# Fitting a helical minibinder to an acylphosphatase

How does a pair of helices grip a surface made mostly of loops? That was the problem posed by this site on an acylphosphatase from Ligilactobacillus. It mixed aromatic rings, which tend to favor burial, with acidic side chains and backbone groups, which need water or a polar partner. A binder had to cover the former without stranding the latter.

The target sequence was: MFESLVKKLQKIYLHSSVTTVPIPDFKETAPERRRILFTGIVQGVGFRYQAKLLADRLFLSGWVKNLPNGQVEMVVQGAPEKIDFLISQMQHTGRIKISRIQTHLLEVDWTEAGFKILS

The starting minibinder, 76 residues long, was: SENQKKIAELRVLKDAVERLFRGLKGQVEDAYKANAGDKDMKAFLAQVYAALMREYTLIDTPISDRIEELEDEDAQ

Modelled complex:
């Protein structure tokens, strides 16, 4: 009960913090699709929730999931400047510590909708 | 349960919205590929794609939030 309440309060705090981040007025350019591997202190620190909230505000599509080896895997699609902004914001959260980012370009899936947390 | 019936109805609506926007984005994709040599048309179509992503998200998010809320109630 106490642990569950603490996690609920943490989620509320993170939600408020992320939803007040100013979003720049990005030029809408052709979408790009990236597979990104995040290494570091990235699991159990609100990474996937922050990514979901920002991706929705940026109108990006894709998904994010925890990997068994402790990494976080993201597939994200949209204007490249929006993707760069998302990555930049993930690096500026005090609980999240990213030590390595690996990026691979994927073929655009024009019909993909929404951004999801997979696991 | 009552919540399960509401969730089922919301999922039908969510699926319909997804299919509508999937069709529209497919048309944008076709136009984008057909105009590979036209830089101005591609820039316009990228803006159309972005608008579709925006409108889809604004429509879908309240539906998904309501489904999650009802699921949380059933989990209590």
């Amino acid at each position: 009960m106490f642990e569950s309440l603490v996690k609920k309060l943490q989620k509320i705090y993170l939600h408020s913090s992320v939803t007040t981040v100013p979003i720049p007025d990005f030029k809408e350019t052709a979408p790009e699709r990236r597979r990104i591997l995040f290494t570091g202190i990235v699991q159990g620190v609100g990474f996937r929730y922050q990514a979901k909230l920002l991706a929705d505000r940026l109108f990006l599509s894709g998904w994010v999931k925890n990997l068994p080896n402790g990494q976080v895997e993201m597939v994200v699609q949209g204007a490249p400047e929006k993707i760069d902004f998302l990555i930049s914001q993930m690096q500026h959260t005090g609980r999240i510590k990213i030590s390595r980012i690996q990026t691979h370009l994927l073929e655009v899936d024009w019909t993909e909708a929404g951004f999801k947390i997979l696991s | 349960s009552e919540n399960q019936k509401k969730i089922a109805e919301l999922r039908v609506l969510k699926d319909a919205v997804e299919r509508l926007f999937r069709g529209l984005k497919g048309q944008v994709e076709d136009a984008y590929k057909a105009n590979a040599g036209d830089k101005d048309m591609k820039a316009f179509l990228a803006q159309v794609y972005a608008a579709l992503m925006r409108e889809y998200t604004l429509i879908d998010t309240p539906i998904s939030d309501r489904i999650e809320e009802l699921e949380d109630e059933d989990a209590q």

All structures and binding effects here were computed, so experiments might tell a different story.

At the outset, the binder's first helix lay along the target loop carrying Trp110 and Thr111. Its second helix ran from the target's Glu28 to Pro31 loop across to target Phe59 and Asp56. Each candidate was made from, and compared with, the best design up to that point, which we will call the incumbent.

## 1. Y49F+M53L

We began with two mutations in the second helix. Binder Tyr49 rested against target Pro31 and Trp110 and hydrogen-bonded to Gln77, while binder Met53 touched target Ser61.

The calculation strongly disfavored the pair, and the starting design stayed. The candidate could not be placed reliably on the target. Phenylalanine lacks tyrosine's hydroxyl, and leucine branches where methionine is slender, so either change could have been responsible.

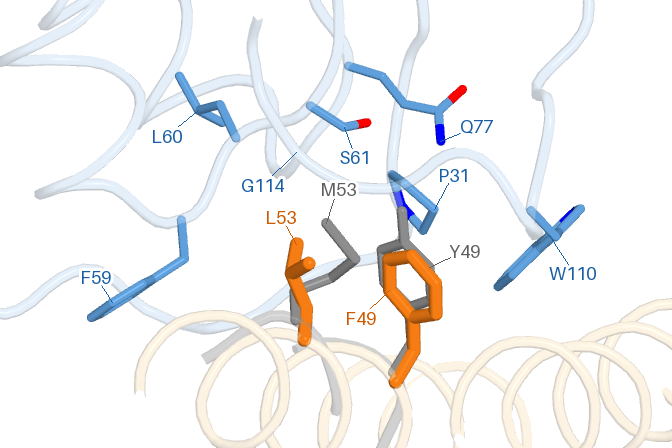
Y49F+M53L is laid onto the earlier design's pose, with old side chains gray, new ones orange and target residues, including Pro31, Ser61, Gln77 and Trp110, blue. These views use one predicted model apiece and draw its polar contacts as dashes; the description keeps to bonds found in a majority of the models.

## 2. G26L

Gly26, in the binder's first helix, only grazed target Thr111. Here it became leucine.

Predicted binding was essentially unchanged, and glycine was retained. The leucine did settle against Thr111, and binder Lys25 gained contact with target Trp110. Apparently, covering more of this loop was not enough in itself.

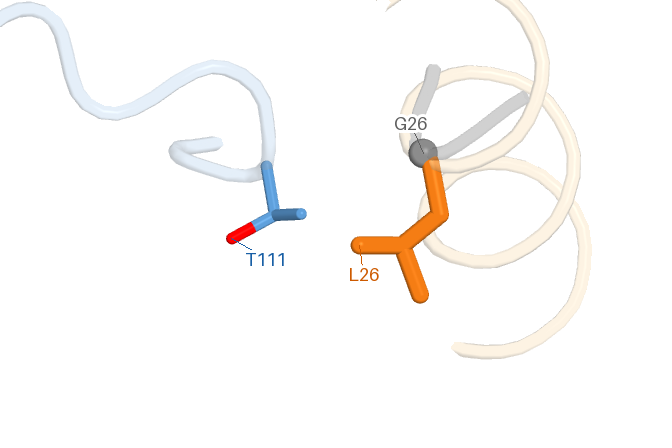
G26L is shown beside target Thr111.

## 3. Y49W

This candidate put a larger ring in place of binder Tyr49, the partner of target Pro31, Trp110 and Gln77.

It ranked lower and was set aside. Tryptophan still lay against Pro31 and Trp110, but the hydrogen bond to Gln77 was gone. The position probably suited a ring with a well-placed hydroxyl, something the earlier phenylalanine also lacked.

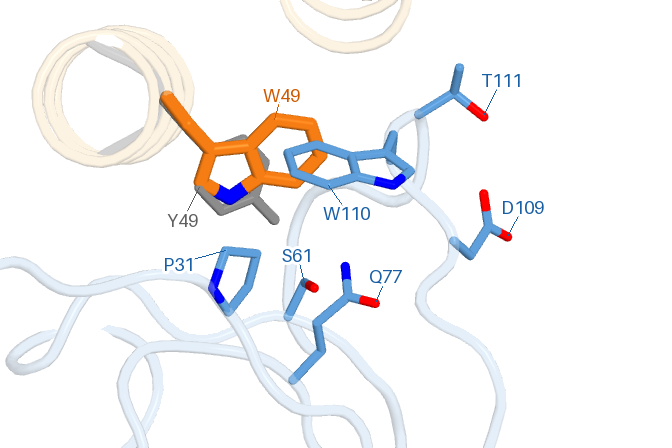
Y49W appears among target residues including Pro31, Gln77 and Trp110.

## 4. Y32F+M53R

Next came one mutation in each helix. Binder Tyr32 had leaned on target Ala30 and Trp110, and binder Met53 on the target's strand residue Ser61.

The result was a far poorer predicted binder, so neither mutation was kept. No dependable bound arrangement emerged. A long, charged arginine may have been hard to accommodate near Ser61, although its effect could not be separated from the loss of the Tyr32 hydroxyl.

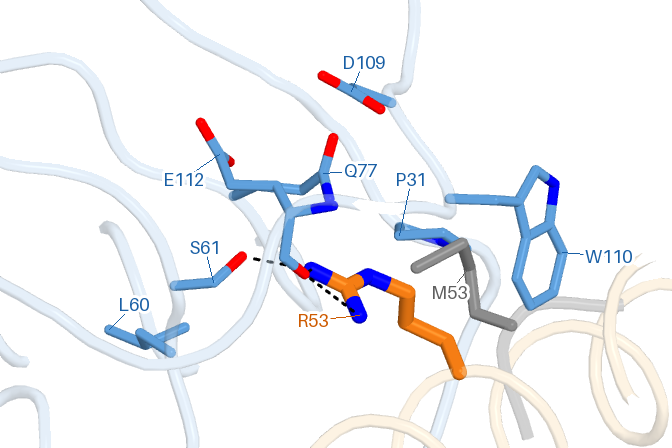
M53R is shown with target residues including Leu60, Ser61, Gln77 and Trp110.

## 5. R54I

Arg54, in the binder's second helix, lay against target Phe59. It was exchanged for the hydrophobic isoleucine.

By the model, this candidate was much less likely to bind, and arginine stayed. Its placement was too uncertain for contacts to be read. Arginine can lay a long chain and a flat, charged tip against an aromatic ring, which a short, branched residue perhaps could not imitate.

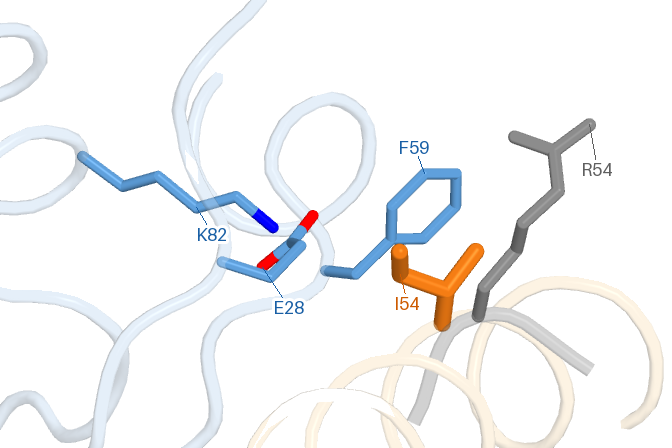
R54I is laid onto the earlier design's pose, with target Glu28, Phe59 and Lys82.

## 6. E29D

Binder Glu29 reached from the first helix to target Trp110. Aspartate kept its charge and shortened it by one methylene.

Predicted binding was sharply reduced, and the incumbent held. The model found no convincing complex. Aspartate holds its charge closer to the backbone and is less comfortable in helices, and either property might have mattered beside the tryptophan.

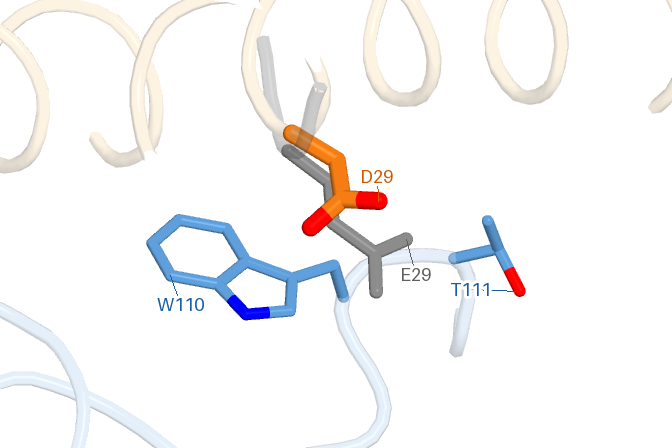
E29D is laid onto the earlier design's pose, beside target Trp110 and Thr111.

## 7. M53S

Binder Met53, the neighbor of target Ser61, was now changed on its own, to a small, polar serine.

The calculation strongly favored this candidate, and it became the incumbent. Ser53 merely brushed target Phe59, but binder Ala46 now reached target Ala30, and binder Tyr56 reached target Gly114. Binder Lys25 lost its hydrogen bond to the backbone of target Thr111.

Why would less side chain help? Methionine had plausibly acted as a wedge, and removing it let the surrounding helix settle. That reading also fitted the poor showing of the candidates with bulky leucine or arginine here, though each carried another mutation.

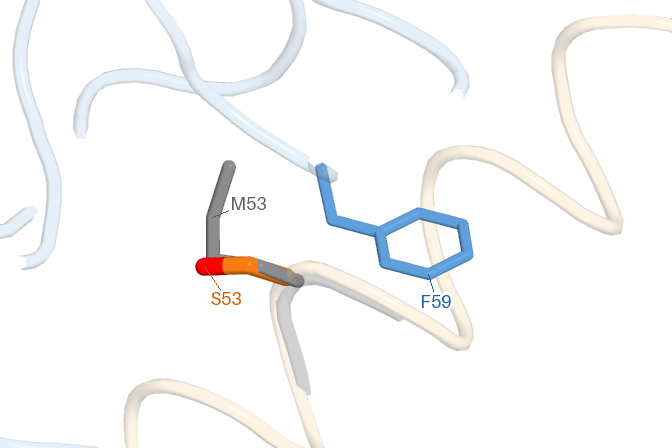
M53S is shown near target Phe59, with the old binder laid onto the new pose.

## 8. A50K+E69L

Both mutations fell in the binder's second helix. Ala50 sat against target Glu28, whereas binder Glu69 had no consistent partner on the target.

The candidate ranked far lower and was dropped, with no trustworthy complex to inspect. Lysine beside a glutamate sounds attractive, but there may have been room only for something small. A contribution from E69L could not be excluded.

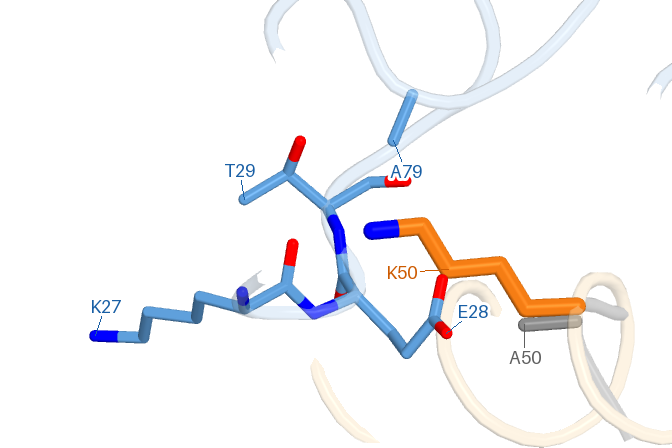
A50K is laid onto the earlier design's pose, with target Lys27, Glu28, Thr29 and Ala79.

## 9. T57S+R66Y

Binder Thr57, which touched target Asp56 and Phe59, lost a methyl group. Farther along the same helix, Arg66, which made no lasting target contact, became tyrosine.

This was a poorer predicted binder, and it was not carried forward. Ser57 stayed against Phe59 and hydrogen-bonded to the Asp56 backbone, but binder Leu58 came away from Phe59. Looser packing around that ring may have outweighed the new bond, although neither mutation was tested alone.

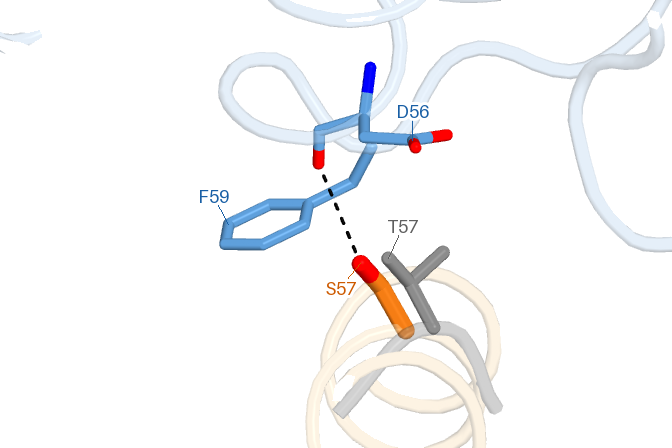
T57S appears with target Asp56 and Phe59.

## 10. R54I

Isoleucine again replaced binder Arg54 beside target Phe59, this time in the design carrying Ser53.

Predicted binding was greatly reduced, leaving the incumbent in place. Now, however, there were contacts to examine. Ile54 still touched Phe59, but binder Leu58 no longer did, and binder Thr57 parted from target Asp56. Arginine therefore seemed to help seat this whole stretch of helix.

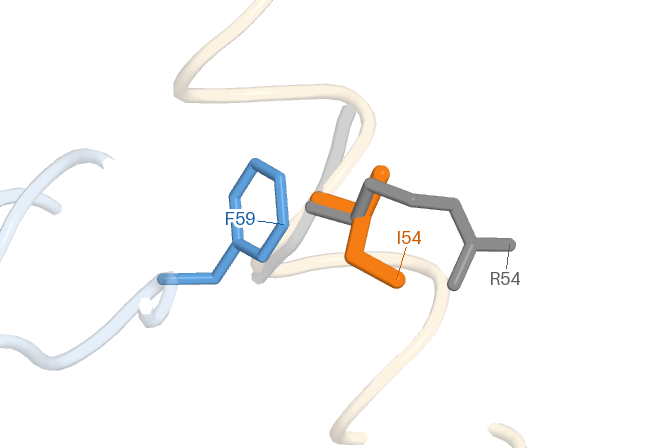
R54I is shown at target Phe59, with the old binder laid onto the new pose.

## 11. Q47R

Gln47, in the binder's second helix, made only glancing contact with target Glu28. Arginine put a positive charge near that acid.

The ranking hardly moved, so glutamine remained. Arg47 likewise only skimmed Glu28 and formed no salt bridge. Both charges were probably well enough served by water.

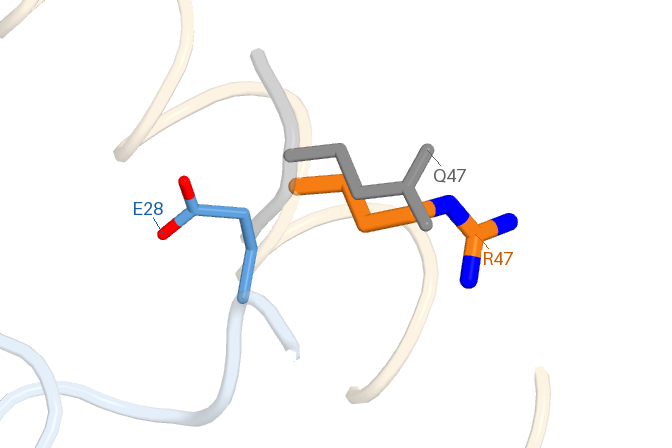
Q47R is shown beside target Glu28.

## 12. A46I

One position earlier, binder Ala46 rested on target Thr29 and Ala30. It was enlarged to isoleucine.

Predicted binding improved, and A46I joined M53S in the incumbent. Ile46 kept the same partners, while binder Gln47 gained a hydrogen bond to the backbone of target Glu28. The larger nonpolar side chain likely fitted this loop more snugly and helped position its neighbor.

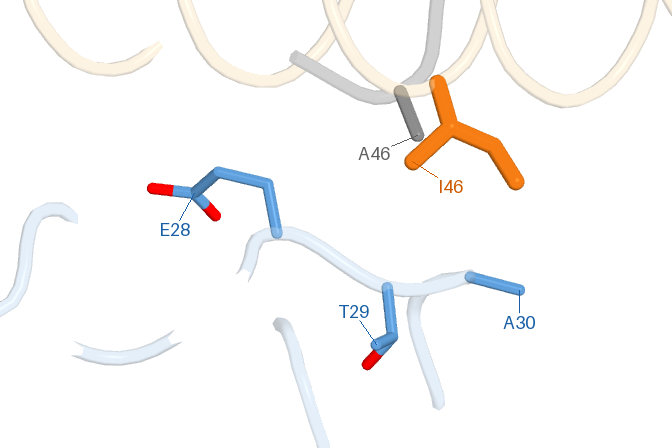
A46I appears with target Glu28, Thr29 and Ala30.

## 13. E18K+I46V

Glu18, in the binder's first helix, formed a salt bridge with target Lys116. This candidate reversed its charge and also trimmed binder Ile46, on target Thr29 and Ala30, to valine.

The calculation had no clear preference, and the incumbent was kept. Val46 held the same partners, while Lys18 touched target Ala113 and sat near the like charge of Lys116. Binder Arg22 and Glu29 gained hydrogen bonds to the backbones of target Thr111 and Trp110, respectively. However, Glu29 also approached the target's negative Asp109, and binder Lys25 left Thr111. These gains and losses may have canceled.

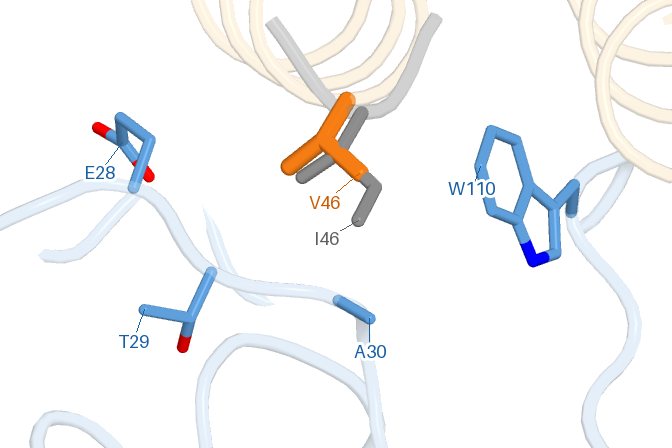
I46V is shown with target Glu28, Thr29, Ala30 and Trp110.

## 14. R54L

Binder Arg54, against target Phe59, now became leucine, which suits a helix better than isoleucine does.

The candidate was heavily disfavored and was discarded. Leu54 touched Phe59, but binder Leu58 again lost hold of that ring. Elsewhere, target Trp110 gained contact with binder Ile46 and lost it with binder Val28. With both aliphatic replacements faring badly, the missing ingredient was probably arginine's reach or charge.

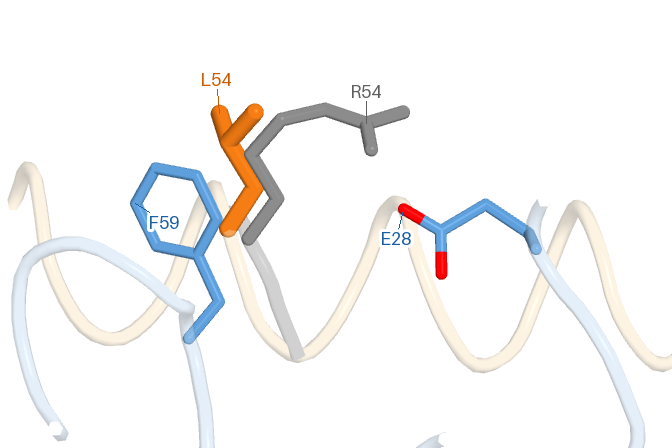
R54L appears with target Glu28 and Phe59.

## 15. E68D

Toward the end of the second helix, binder Glu68 made a salt bridge with target Lys11. It was shortened to aspartate.

By the model, binding was about as likely as before, and glutamate stayed. Asp68 had no persistent target contact, suggesting that this outlying bridge had contributed little, as is common for exposed ion pairs.

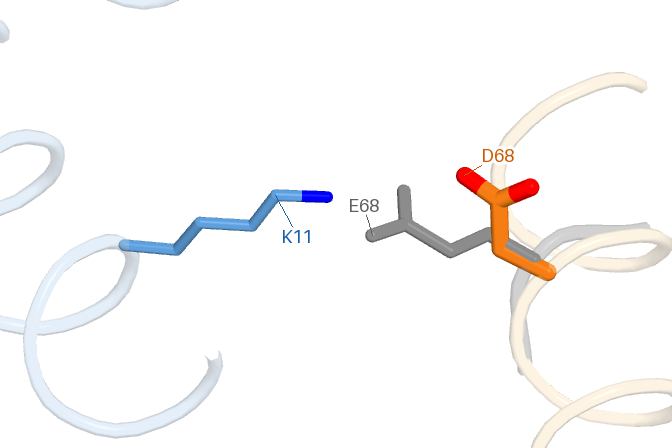
E68D is shown with target Lys11.

## 16. E29G+P62A

Binder Glu29, lying against target Trp110, became glycine. In the second helix, binder Pro62, which had no regular contact with the target, became alanine.

This candidate ranked higher and took over as the incumbent. Gly29 scarcely reached Trp110, and Ala62 still had no steady partner. Binder Lys25 traded its packing against target Thr111 for a hydrogen bond to the backbone of target Ala113. Binder Ile46 reached target Glu28, while binder Val28 lost contact with Trp110.

Removing a carboxylate may have eased the approach to an acidic loop, whereas the earlier aspartate perhaps held that charge in a more awkward place. Alternatively, replacing proline may have steadied the helix. Neither mutation could be credited alone.

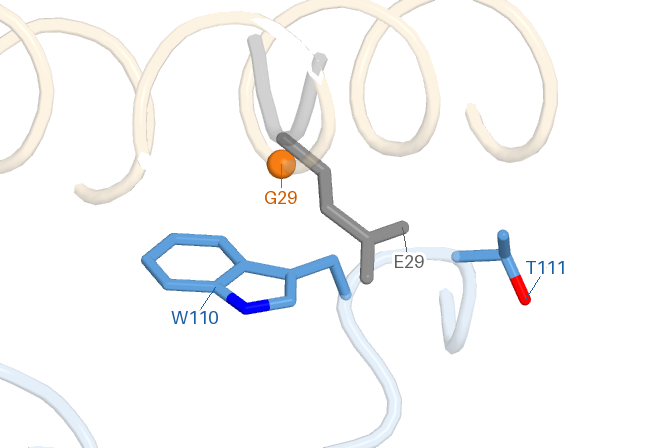
E29G appears beside target Trp110 and Thr111.

## What this target wanted from a binder

The best design overall carried E29G+A46I+M53S+P62A. It was a far better predicted binder than the start, with a confidently modelled interface.

Its sequence was: SENQKKIAELRVLKDAVERLFRGLKGQVGDAYKANAGDKDMKAFLIQVYAALSREYTLIDTAISDRIEELEDEDAQ

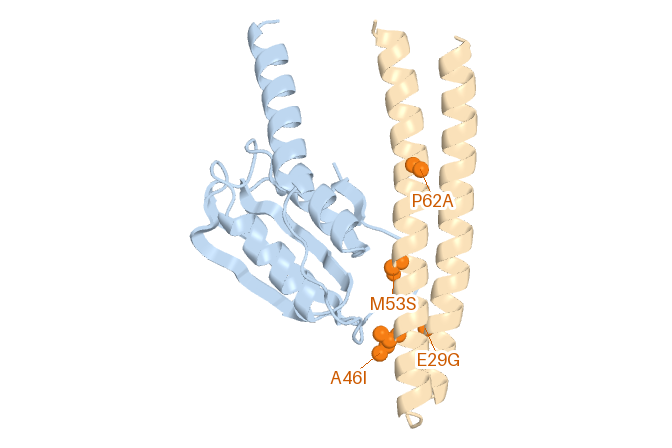
The whole final complex is shown with the target pale blue, the binder pale orange and the side chains that differ from the start as orange spheres.

The predictions favored an interface built around two target rings. At Trp110, they preferred binder Tyr49, whose hydroxyl could also reach target Gln77, with binder Tyr32 alongside. At Phe59, they preferred the long, charged binder Arg54, accompanied by Thr57 and Leu58.

Between those anchors, the calculation favored a small serine at binder position 53 and a branched, nonpolar residue at 46. Glycine at 29 and alanine at 62 were favored as a pair. Binder Lys25 and Gln47 supplied hydrogen bonds to the backbone of the target's loops.

The predictions argued against aliphatic replacements at binder position 54, tryptophan at 49 and aspartate at 29. They also discouraged bulk at 53 and, less certainly, lysine at 50 and serine at 57. Outlying charge pairs made little computed difference, while the fit around the two rings and along the loops appeared to matter most.